Scientist: The target is the Holliday junction resolvase RuvC: MILAIDPGNKESAFVVVENDLDKVLKKGKVSNDELMDIIRNLPRHDIDHIAIEMIASYGMAVGATVFDTCVWIGQFKLMCQTIFDKDPTLIYRKDEKMCLCHSMRAKDSNIRQALIDRFGGVGTKKDPGYFYGFKKDIWSAMAVAVAFHDLYLAKDQFGLI

The starting minibinder is: QADLPTEDQIEVYAEAFRLLIAAGGPDVAAVDDADILRARVEAQGERFTEADWARFRRRLREKLQ

Predicted complex (target, then binder):
Amino acid sequence: MILAIDPGNKESAFVVVENDLDKVLKKGKVSNDELMDIIRNLPRHDIDHIAIEMIASYGMAVGATVFDTCVWIGQFKLMCQTIFDKDPTLIYRKDEKMCLCHSMRAKDSNIRQALIDRFGGVGTKKDPGYFYGFKKDIWSAMAVAVAFHDLYLAKDQFGLI
Amino acid sequence: QADLPTEDQIEVYAEAFRLLIAAGGPDVAAVDDADILRARVEAQGERFTEADWARFRRRLREKLQ
């Protein structure tokens, strides 16, 4: 399974998906303390890969919000090293845009639509789609998972990685 | 009682600085700027004595070299 995280200073979005992306097994946006507990309780032998979105350069003074997020990324990395004996892979937002949308100009809505086009939509309660129950920042965590898969796992799909 | 900072604290903050440096933020010299570094660490809720702080800065600098 792939654990993918879109980190924030107070809350983070995450998904747990199969290595072939066939199914989303777990998803949410939770406090960072709750995410630490979730990671601690994931099946240690079933998590093959961890991907975390890299912070972006803002070119300006780094505020407390960005520093706090970096501290939480450090916490998630140390936990993953301890529990899974694995180093998380950092995924840049630009690579998510290029993998999913073939454009560095892509916006959140373009990324969400690219995911829907590839996997199907949310569906309904009676007829749930692949992304049933997805909202807001959970889409960002899914983009991390898919970019990780496409860059590091799907070499035969791209033929050049 | 275990001495502060713990090895885990040093590793977490070292990784935080590595990420900031990679993103175009402060460099290793910011570790030695006591006013800026201390303000950011204390904002995380850390409560270090002066001796703890001296150990933290030394260990953090070693990790970031």
């Amino acid at each position: 399974m792939i654990l993918a995280i879109d980190p924030g200073n107070k809350e983070s979005a995450f998904v747990v998906v199969e290595n072939d992306l066939d199914k989303v097994l777990k998803k949410g946006k939770v406090s960072n303390d709750e995410l630490m507990d979730i990671i601690r309780n994931l099946p240690r032998h079933d998590i093959d890969h961890i991907a975390i979105e890299m912070i972006a350069s803002y070119g300006m003074a780094v505020g407390a919000t960005v520093f706090d997020t970096c501290v939480w990324i450090g916490q998630f990395k140390l936990m993953c090293q301890t529990i899974f004996d694995k180093d998380p892979t950092l995924i840049y937002r630009k690579d998510e845009k290029m993998c999913l949308c073939h454009s560095m100009r892509a916006k959140d809505s373009n990324i969400r639509q690219a995911l829907i086009d590839r996997f199907g939509g949310v569906g309904t309660k009676k007829d749930p789609g692949y992304f049933y129950g997805f909202k807001k920042d959970i889409w960002s965590a899914m983009a991390v998972a898919v970019a990780f898969h496409d860059l590091y796992l799907a070499k035969d799909q791209f033929g050049l990685i | 009682q275990a001495d502060l900072p713990t090895e885990d604290q040093i590793e977490v903050y070292a990784e935080a600085f590595r990420l900031l440096i990679a993103a175009g933020g402060p460099d290793v010299a910011a570790v030695d700027d006591a006013d800026i570094l201390r303000a950011r660490v204390e904002a995380q809720g850390e409560r270090f004595t002066e001796a703890d702080w001296a150990r933290f800065r030394r260990r953090l600098r070693e990790k970031l070299q």

Colleague: Every structure and binding outcome here comes from computation rather than experiment.

Scientist: What happens with Ala16 to Phe and Ala23 to Met, both in the binder's first helix?

Colleague: Predicted binding is greatly reduced, so the start remains the baseline. Ala16 lies against the target's Cys70 and Val71, and Ala23 against its Ile55. The larger side chains may not fit, but the new complex is too uncertain to show which is responsible.

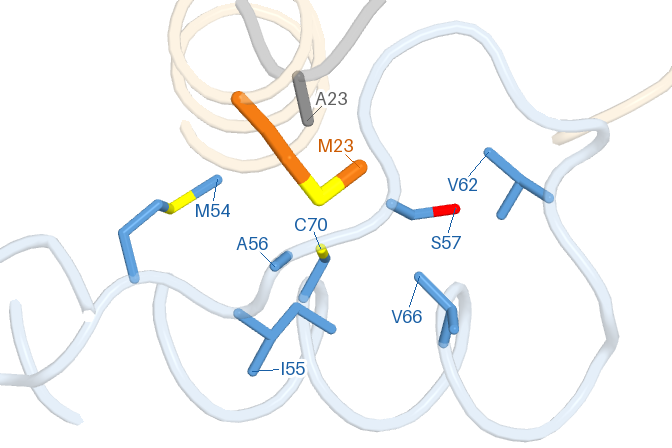
Ala23 to Met near target Ile55, Ser57 and Val66, with the old side chain gray, the new one orange and target residues blue. Each close-up shows one of several predicted models, with close polar atoms joined by dashes; a bond that most other predictions lack is treated as absent in the text.

Scientist: And Asp8 to Thr, earlier in that helix?

Colleague: Predicted binding is essentially unchanged, and the baseline keeps Asp8. Either residue rests on the target's Leu78, suggesting that this contact needs no negative charge.

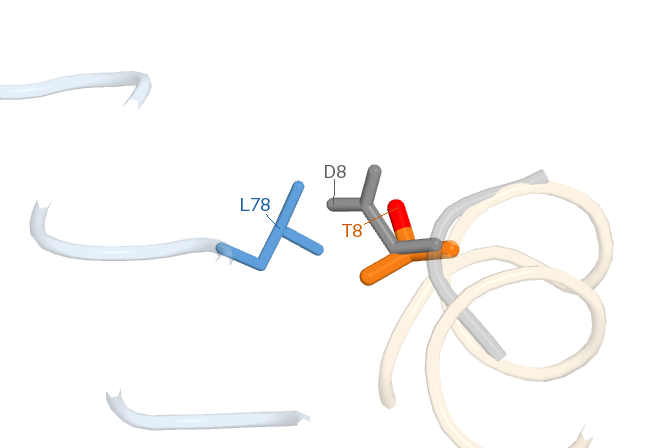
Asp8 to Thr beside target Leu78.

Scientist: How does Gln44 to His, in the binder's third helix, fare?

Colleague: It outperforms the start in silico and becomes the baseline. Histidine keeps glutamine's contacts with the target's Phe67 and Asp68, including the hydrogen bond to Asp68, and also reaches its Val71. The flat, polar ring plausibly covers more of this surface while still suiting the acid.

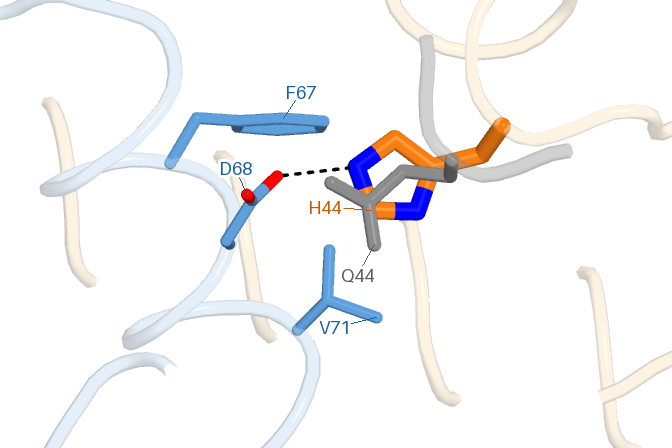
Gln44 to His with target Phe67, Asp68 and Val71.

Scientist: What about Ala23 to Asn together with His44 to Ile?

Colleague: That design is less likely to bind, by the model, and is set aside. Asn23 adds contacts with the target's Met54 and Ala56 and a hydrogen bond to its Ile55 backbone, but Ile44 loses histidine's hold on the target. That loss may outweigh the gain, though the effects aren't separated.

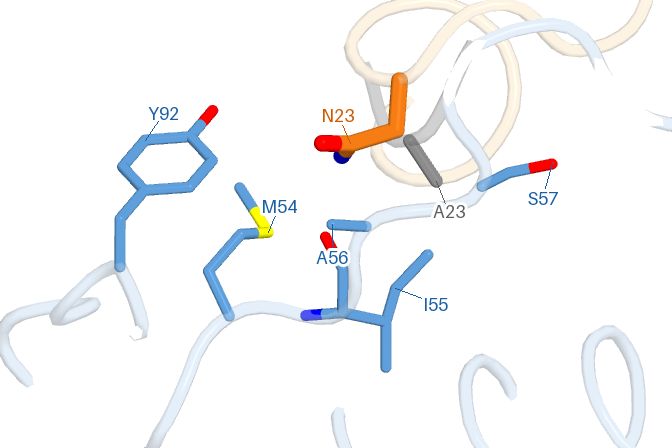
Ala23 to Asn near target Met54, Ile55 and Ala56.

Scientist: Suppose we combine Gln1 to Met, at the binder's tip, with Phe56 to Leu, in its fourth helix?

Colleague: Predicted binding is improved, and both join the baseline. Met1 touches the target's Gln75, as glutamine does, and neither residue at position 56 has a lasting target contact. The contacts don't explain the gain or assign it to either mutation.

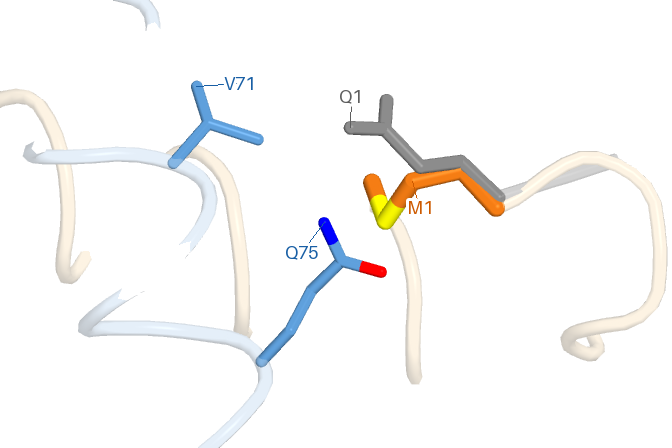
Gln1 to Met beside target Val71 and Gln75.

Scientist: What do Leu20 to Gln and Ala23 to Met do in the first helix?

Colleague: Together they are predicted to be very harmful, so neither stays. Gln20 still meets the target's Val62, but sets a polar amide against a hydrophobic side chain. Met23 spreads onto the target's Val66, while the backbone hydrogen bond to its Ser57 disappears. Mismatched polarity, crowding or both could be responsible.

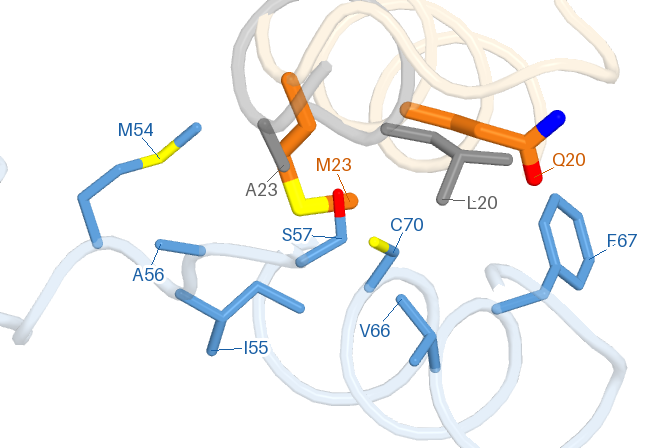
Leu20 to Gln and Ala23 to Met near target Ile55, Ser57, Val66 and Phe67.

Scientist: And Trp53 to Tyr alone, in the binder's fourth helix?

Colleague: It underperforms badly in silico, so Trp53 remains. Neither residue steadily touches the target, yet contacts shift elsewhere: binder Met1, Val12 and Ala16 let go of target Gln75, Leu78 and Phe67, respectively, while others form. The larger tryptophan ring may support the fold that positions the binding helices.

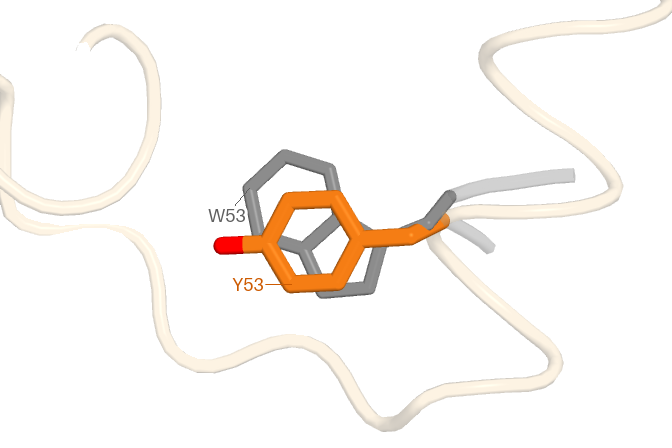
Trp53 to Tyr, with the old binder superimposed on the new pose and no target residue near enough to draw.

Scientist: How about Met1 to Ile with Glu15 to Arg, in the first helix?

Colleague: By the model, this design is far less likely to bind, and it is dropped. Glu15 forms a salt bridge with the target's Lys77. Arginine puts a positive charge beside that lysine, which probably costs something despite a new bridge to the target's Asp87. Ile1 only grazes the target and may contribute too.

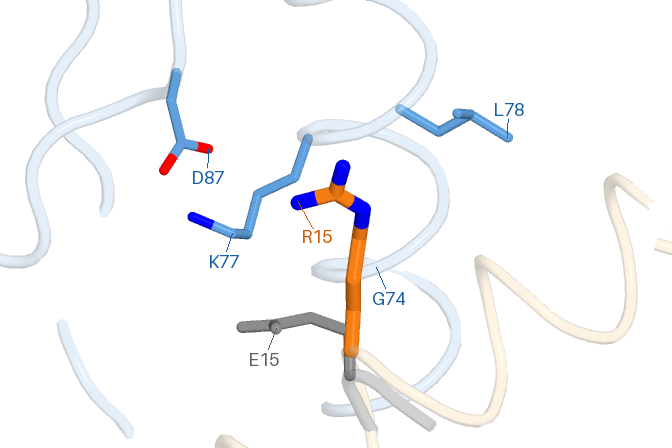
Glu15 to Arg with target Gly74, Lys77 and Asp87.

Scientist: What comes of Pro26 to Leu, in a binder loop, plus Ala34 to Pro, in the third helix?

Colleague: The pair is predicted to be helpful and is carried forward. Pro26 touches the target's Met60 and Ala61, whereas neither new residue keeps a target contact. Binder Met1 gains the target's Val71, but other contacts vanish, leaving no clear explanation. Proline restricts the backbone, so a change in the binder's shape is possible.

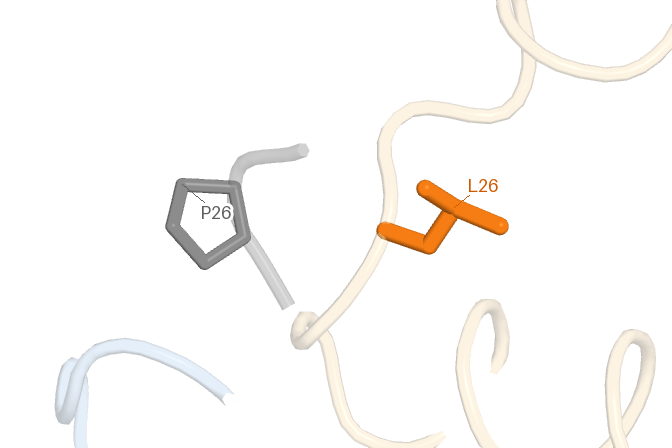
Pro26 to Leu, with the old binder overlaid on the new pose and no target residue within drawing range.

Scientist: Staying in the third helix, what about Arg40 to Tyr and Ala43 to Arg?

Colleague: Predicted binding is reduced, and the baseline stands. Tyr40 still leans on the target's Phe67 but lacks arginine's hydrogen bond to the target's Val62 backbone. Arg43 gains a salt bridge with target Asp68, apparently too little to offset the losses here and at binder Met1 and Val12.

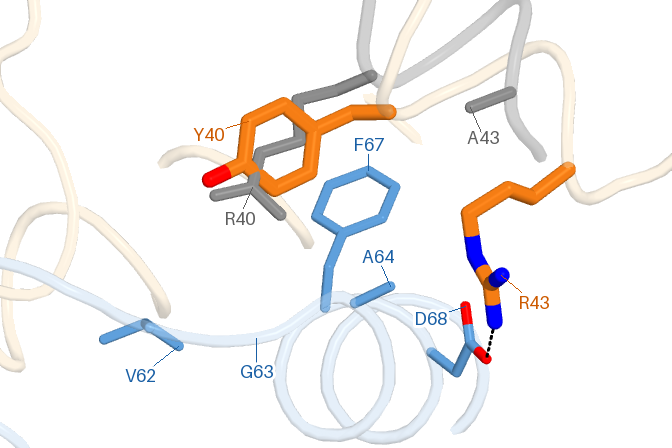
Arg40 to Tyr and Ala43 to Arg near target Val62, Ala64, Phe67 and Asp68.

Scientist: And Met1 to Tyr with Ala23 to Ser?

Colleague: This design underperforms by a wide margin in silico and isn't kept. Tyr1 retains the target's Gln75 but loses its Val71. Ser23 meets the target's Ile55 as alanine does, though a hydroxyl may suit that hydrophobic neighbor less. These modest changes don't fully explain so large a drop.

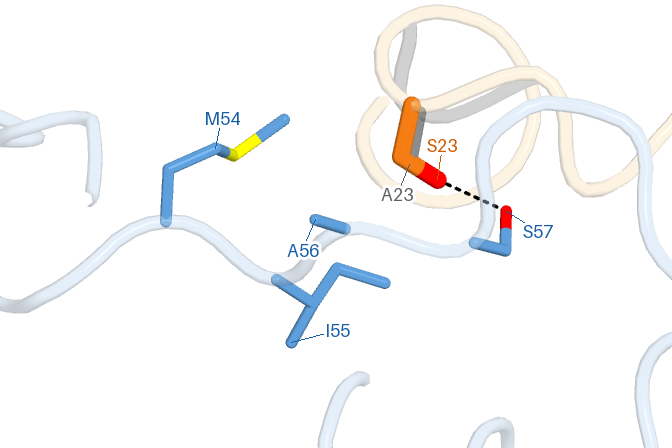
Ala23 to Ser beside target Met54, Ile55, Ala56 and Ser57.

Scientist: What happens with Val12 to Met, in the first helix, and Arg40 to Glu?

Colleague: They sharply reduce predicted binding, so both are discarded. Val12 nestles among the target's Val71, Gly74, Gln75 and Leu78, while the longer methionine keeps only Gln75. Glu40 cannot donate the hydrogen bond that arginine gives to the target's Val62 backbone. Either loss could matter.

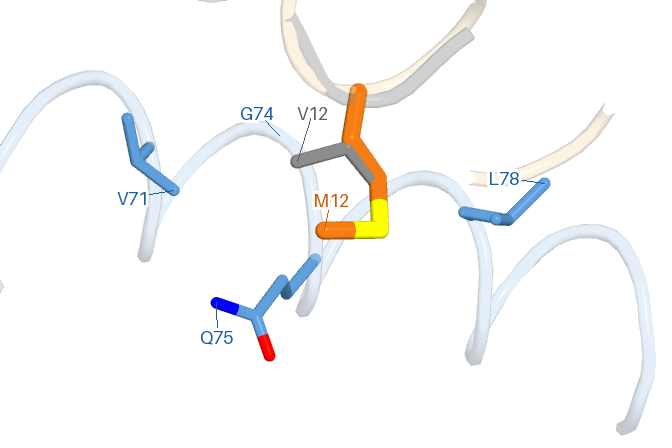
Val12 to Met with target Val71, Gly74, Gln75 and Leu78.

Scientist: How do Tyr13 to Lys and Leu19 to Val, both in the first helix, compare with the baseline?

Colleague: The model makes that design much less likely to bind, and the baseline holds. Lys13 keeps the target's Val71 but gives up tyrosine's contact with its Phe67. Val19 retains leucine's target partners, Met54, Cys70 and Ile73, and adds Ile55. Lost aromatic packing is a plausible cause, though the shorter valine may also fit less snugly.

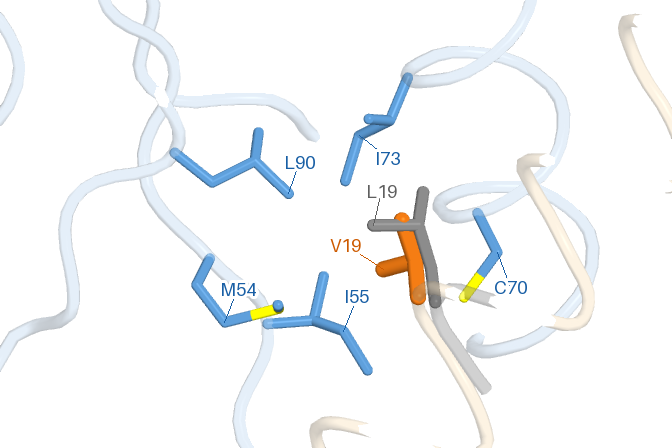
Leu19 to Val among target Met54, Ile55, Cys70 and Ile73.

Scientist: What does His44 to Ser do by itself?

Colleague: It is predicted to be harmful, so histidine stays. His44 spans the target's Phe67, Asp68 and Val71, whereas serine merely brushes Phe67 and Asp68. Taken with the glutamine and isoleucine designs, this suggests that the position benefits from both reach and a suitable shape.

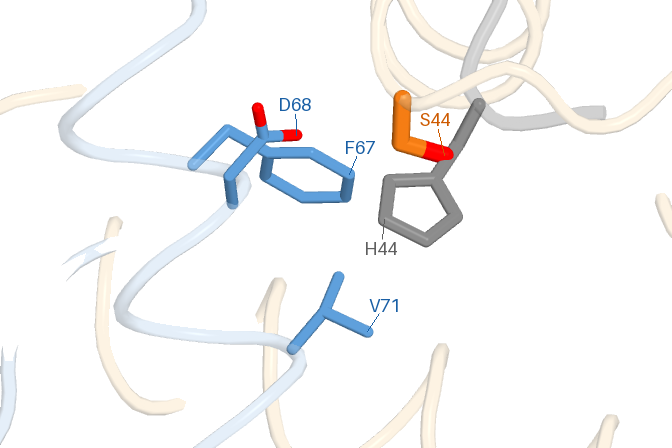
His44 to Ser facing target Phe67, Asp68 and Val71.

Scientist: And Leu19 to Phe?

Colleague: It underperforms the baseline in silico, and Leu19 is retained. The ring keeps leucine's partners and extends to the target's Leu90, but binder Glu15 loses contact with target Gly74. A rigid, bulkier side chain may disturb the neighboring fit.

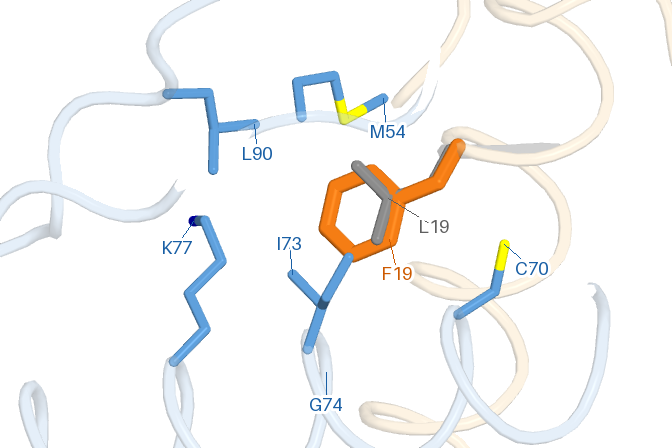
Leu19 to Phe among target Met54, Cys70, Ile73 and Leu90.

Scientist: What about Glu11 to Met and Ala23 to Leu, along the first helix?

Colleague: Predicted binding is reduced, so neither is adopted. Glu11 only skims the target's Leu78, and Met11 finds no regular partner. Leu23 reaches beyond the target's Ile55 to its Met54, Ala56 and Ser57, yet the design gains nothing overall. The contacts alone don't account for this.

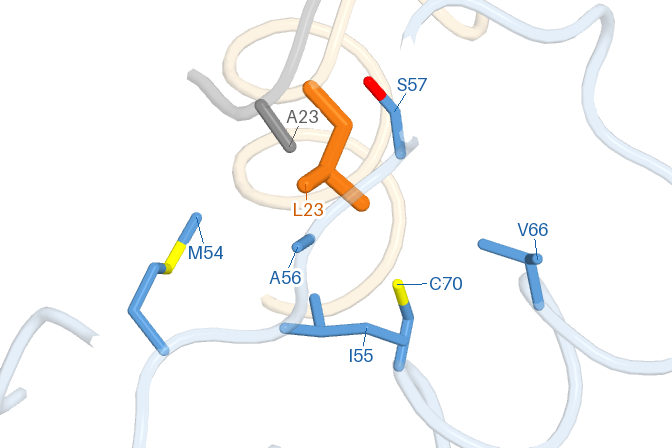
Ala23 to Leu near target Met54, Ile55, Ala56 and Ser57.

Scientist: How does the binder respond to Glu11 to Asp and Glu15 to Asp?

Colleague: The pair is predicted to be very harmful, and both glutamates stay. Asp15 preserves the salt bridge to the target's Lys77 but no longer lies against its Gly74, and Asp11 makes no stable contact. Charge alone seems insufficient: aspartate is shorter and also less favorable in a helix.

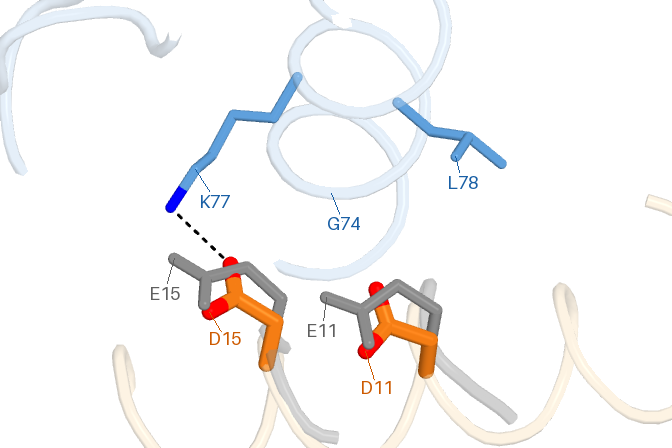
Glu11 to Asp and Glu15 to Asp near target Gly74, Lys77 and Leu78.

Scientist: What is the effect of Leu20 to Ile?

Colleague: It is predicted to be harmless, with no clear benefit, so the baseline keeps leucine. Both touch the target's Val62 and Cys70, and isoleucine adds its Phe67. This patch appears to accept either hydrophobic shape.

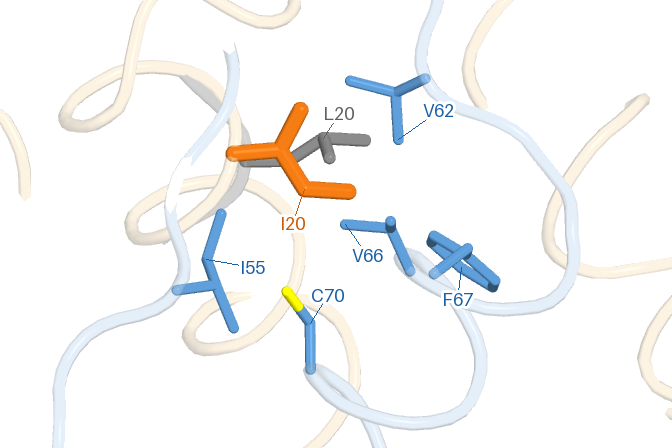
Leu20 to Ile with target Val62, Phe67 and Cys70.

Scientist: And Tyr13 to Phe?

Colleague: Predicted binding is about unchanged, and Tyr13 stays. Both rings sit against the target's Phe67 and Val71, which suggests that the hydroxyl contributes little.

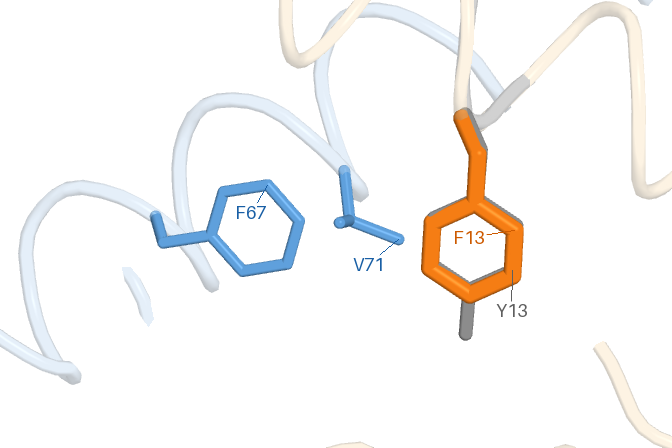
Tyr13 to Phe beside target Phe67 and Val71.

Scientist: Which design comes out best overall?

Colleague: The one carrying Gln1 to Met, Pro26 to Leu, Ala34 to Pro, Gln44 to His and Phe56 to Leu. It far outperforms the start in silico, with a confidently predicted interface. Its sequence is: MADLPTEDQIEVYAEAFRLLIAAGGLDVAAVDDPDILRARVEAHGERFTEADWARLRRRLREKLQ

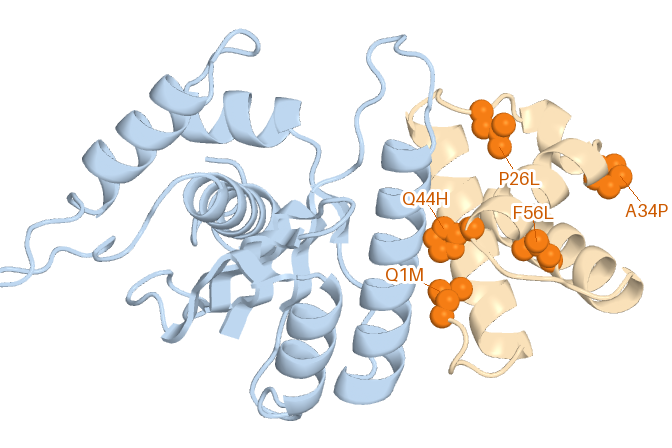
The whole final complex, with the target pale blue, the binder pale orange and side chains that differ from the start as orange spheres.

Scientist: So what does this target want from a binder?

Colleague: The predictions favor a mostly hydrophobic first helix with closely fitted side chains. The binder's compact Val12 and small Ala16 flank the target's Val71, and its aromatic residues at 13 and 17 meet target Phe67. Leucine suits binder position 19, against target Met54, Cys70 and Ile73, while leucine or isoleucine serves at 20.

Around that patch, they favor the binder's Glu15 opposite target Lys77, its Arg40 reaching the target's Val62 backbone, and its His44 across target Phe67, Asp68 and Val71. Single mutations support the choice of His44, Leu19 and, away from the interface, Trp53. The cases for Val12, Glu15, Ala16, Ala23 and Arg40 rest on paired mutations and are less certain.

With that caution, the predictions argue against enlarging the binder's Ala16 or Leu19, replacing Ala23, making position 20 polar, shortening Glu15 or reversing its charge, and shrinking His44 or Trp53. They favor a close fit on a well-supported fold over simply adding contacts.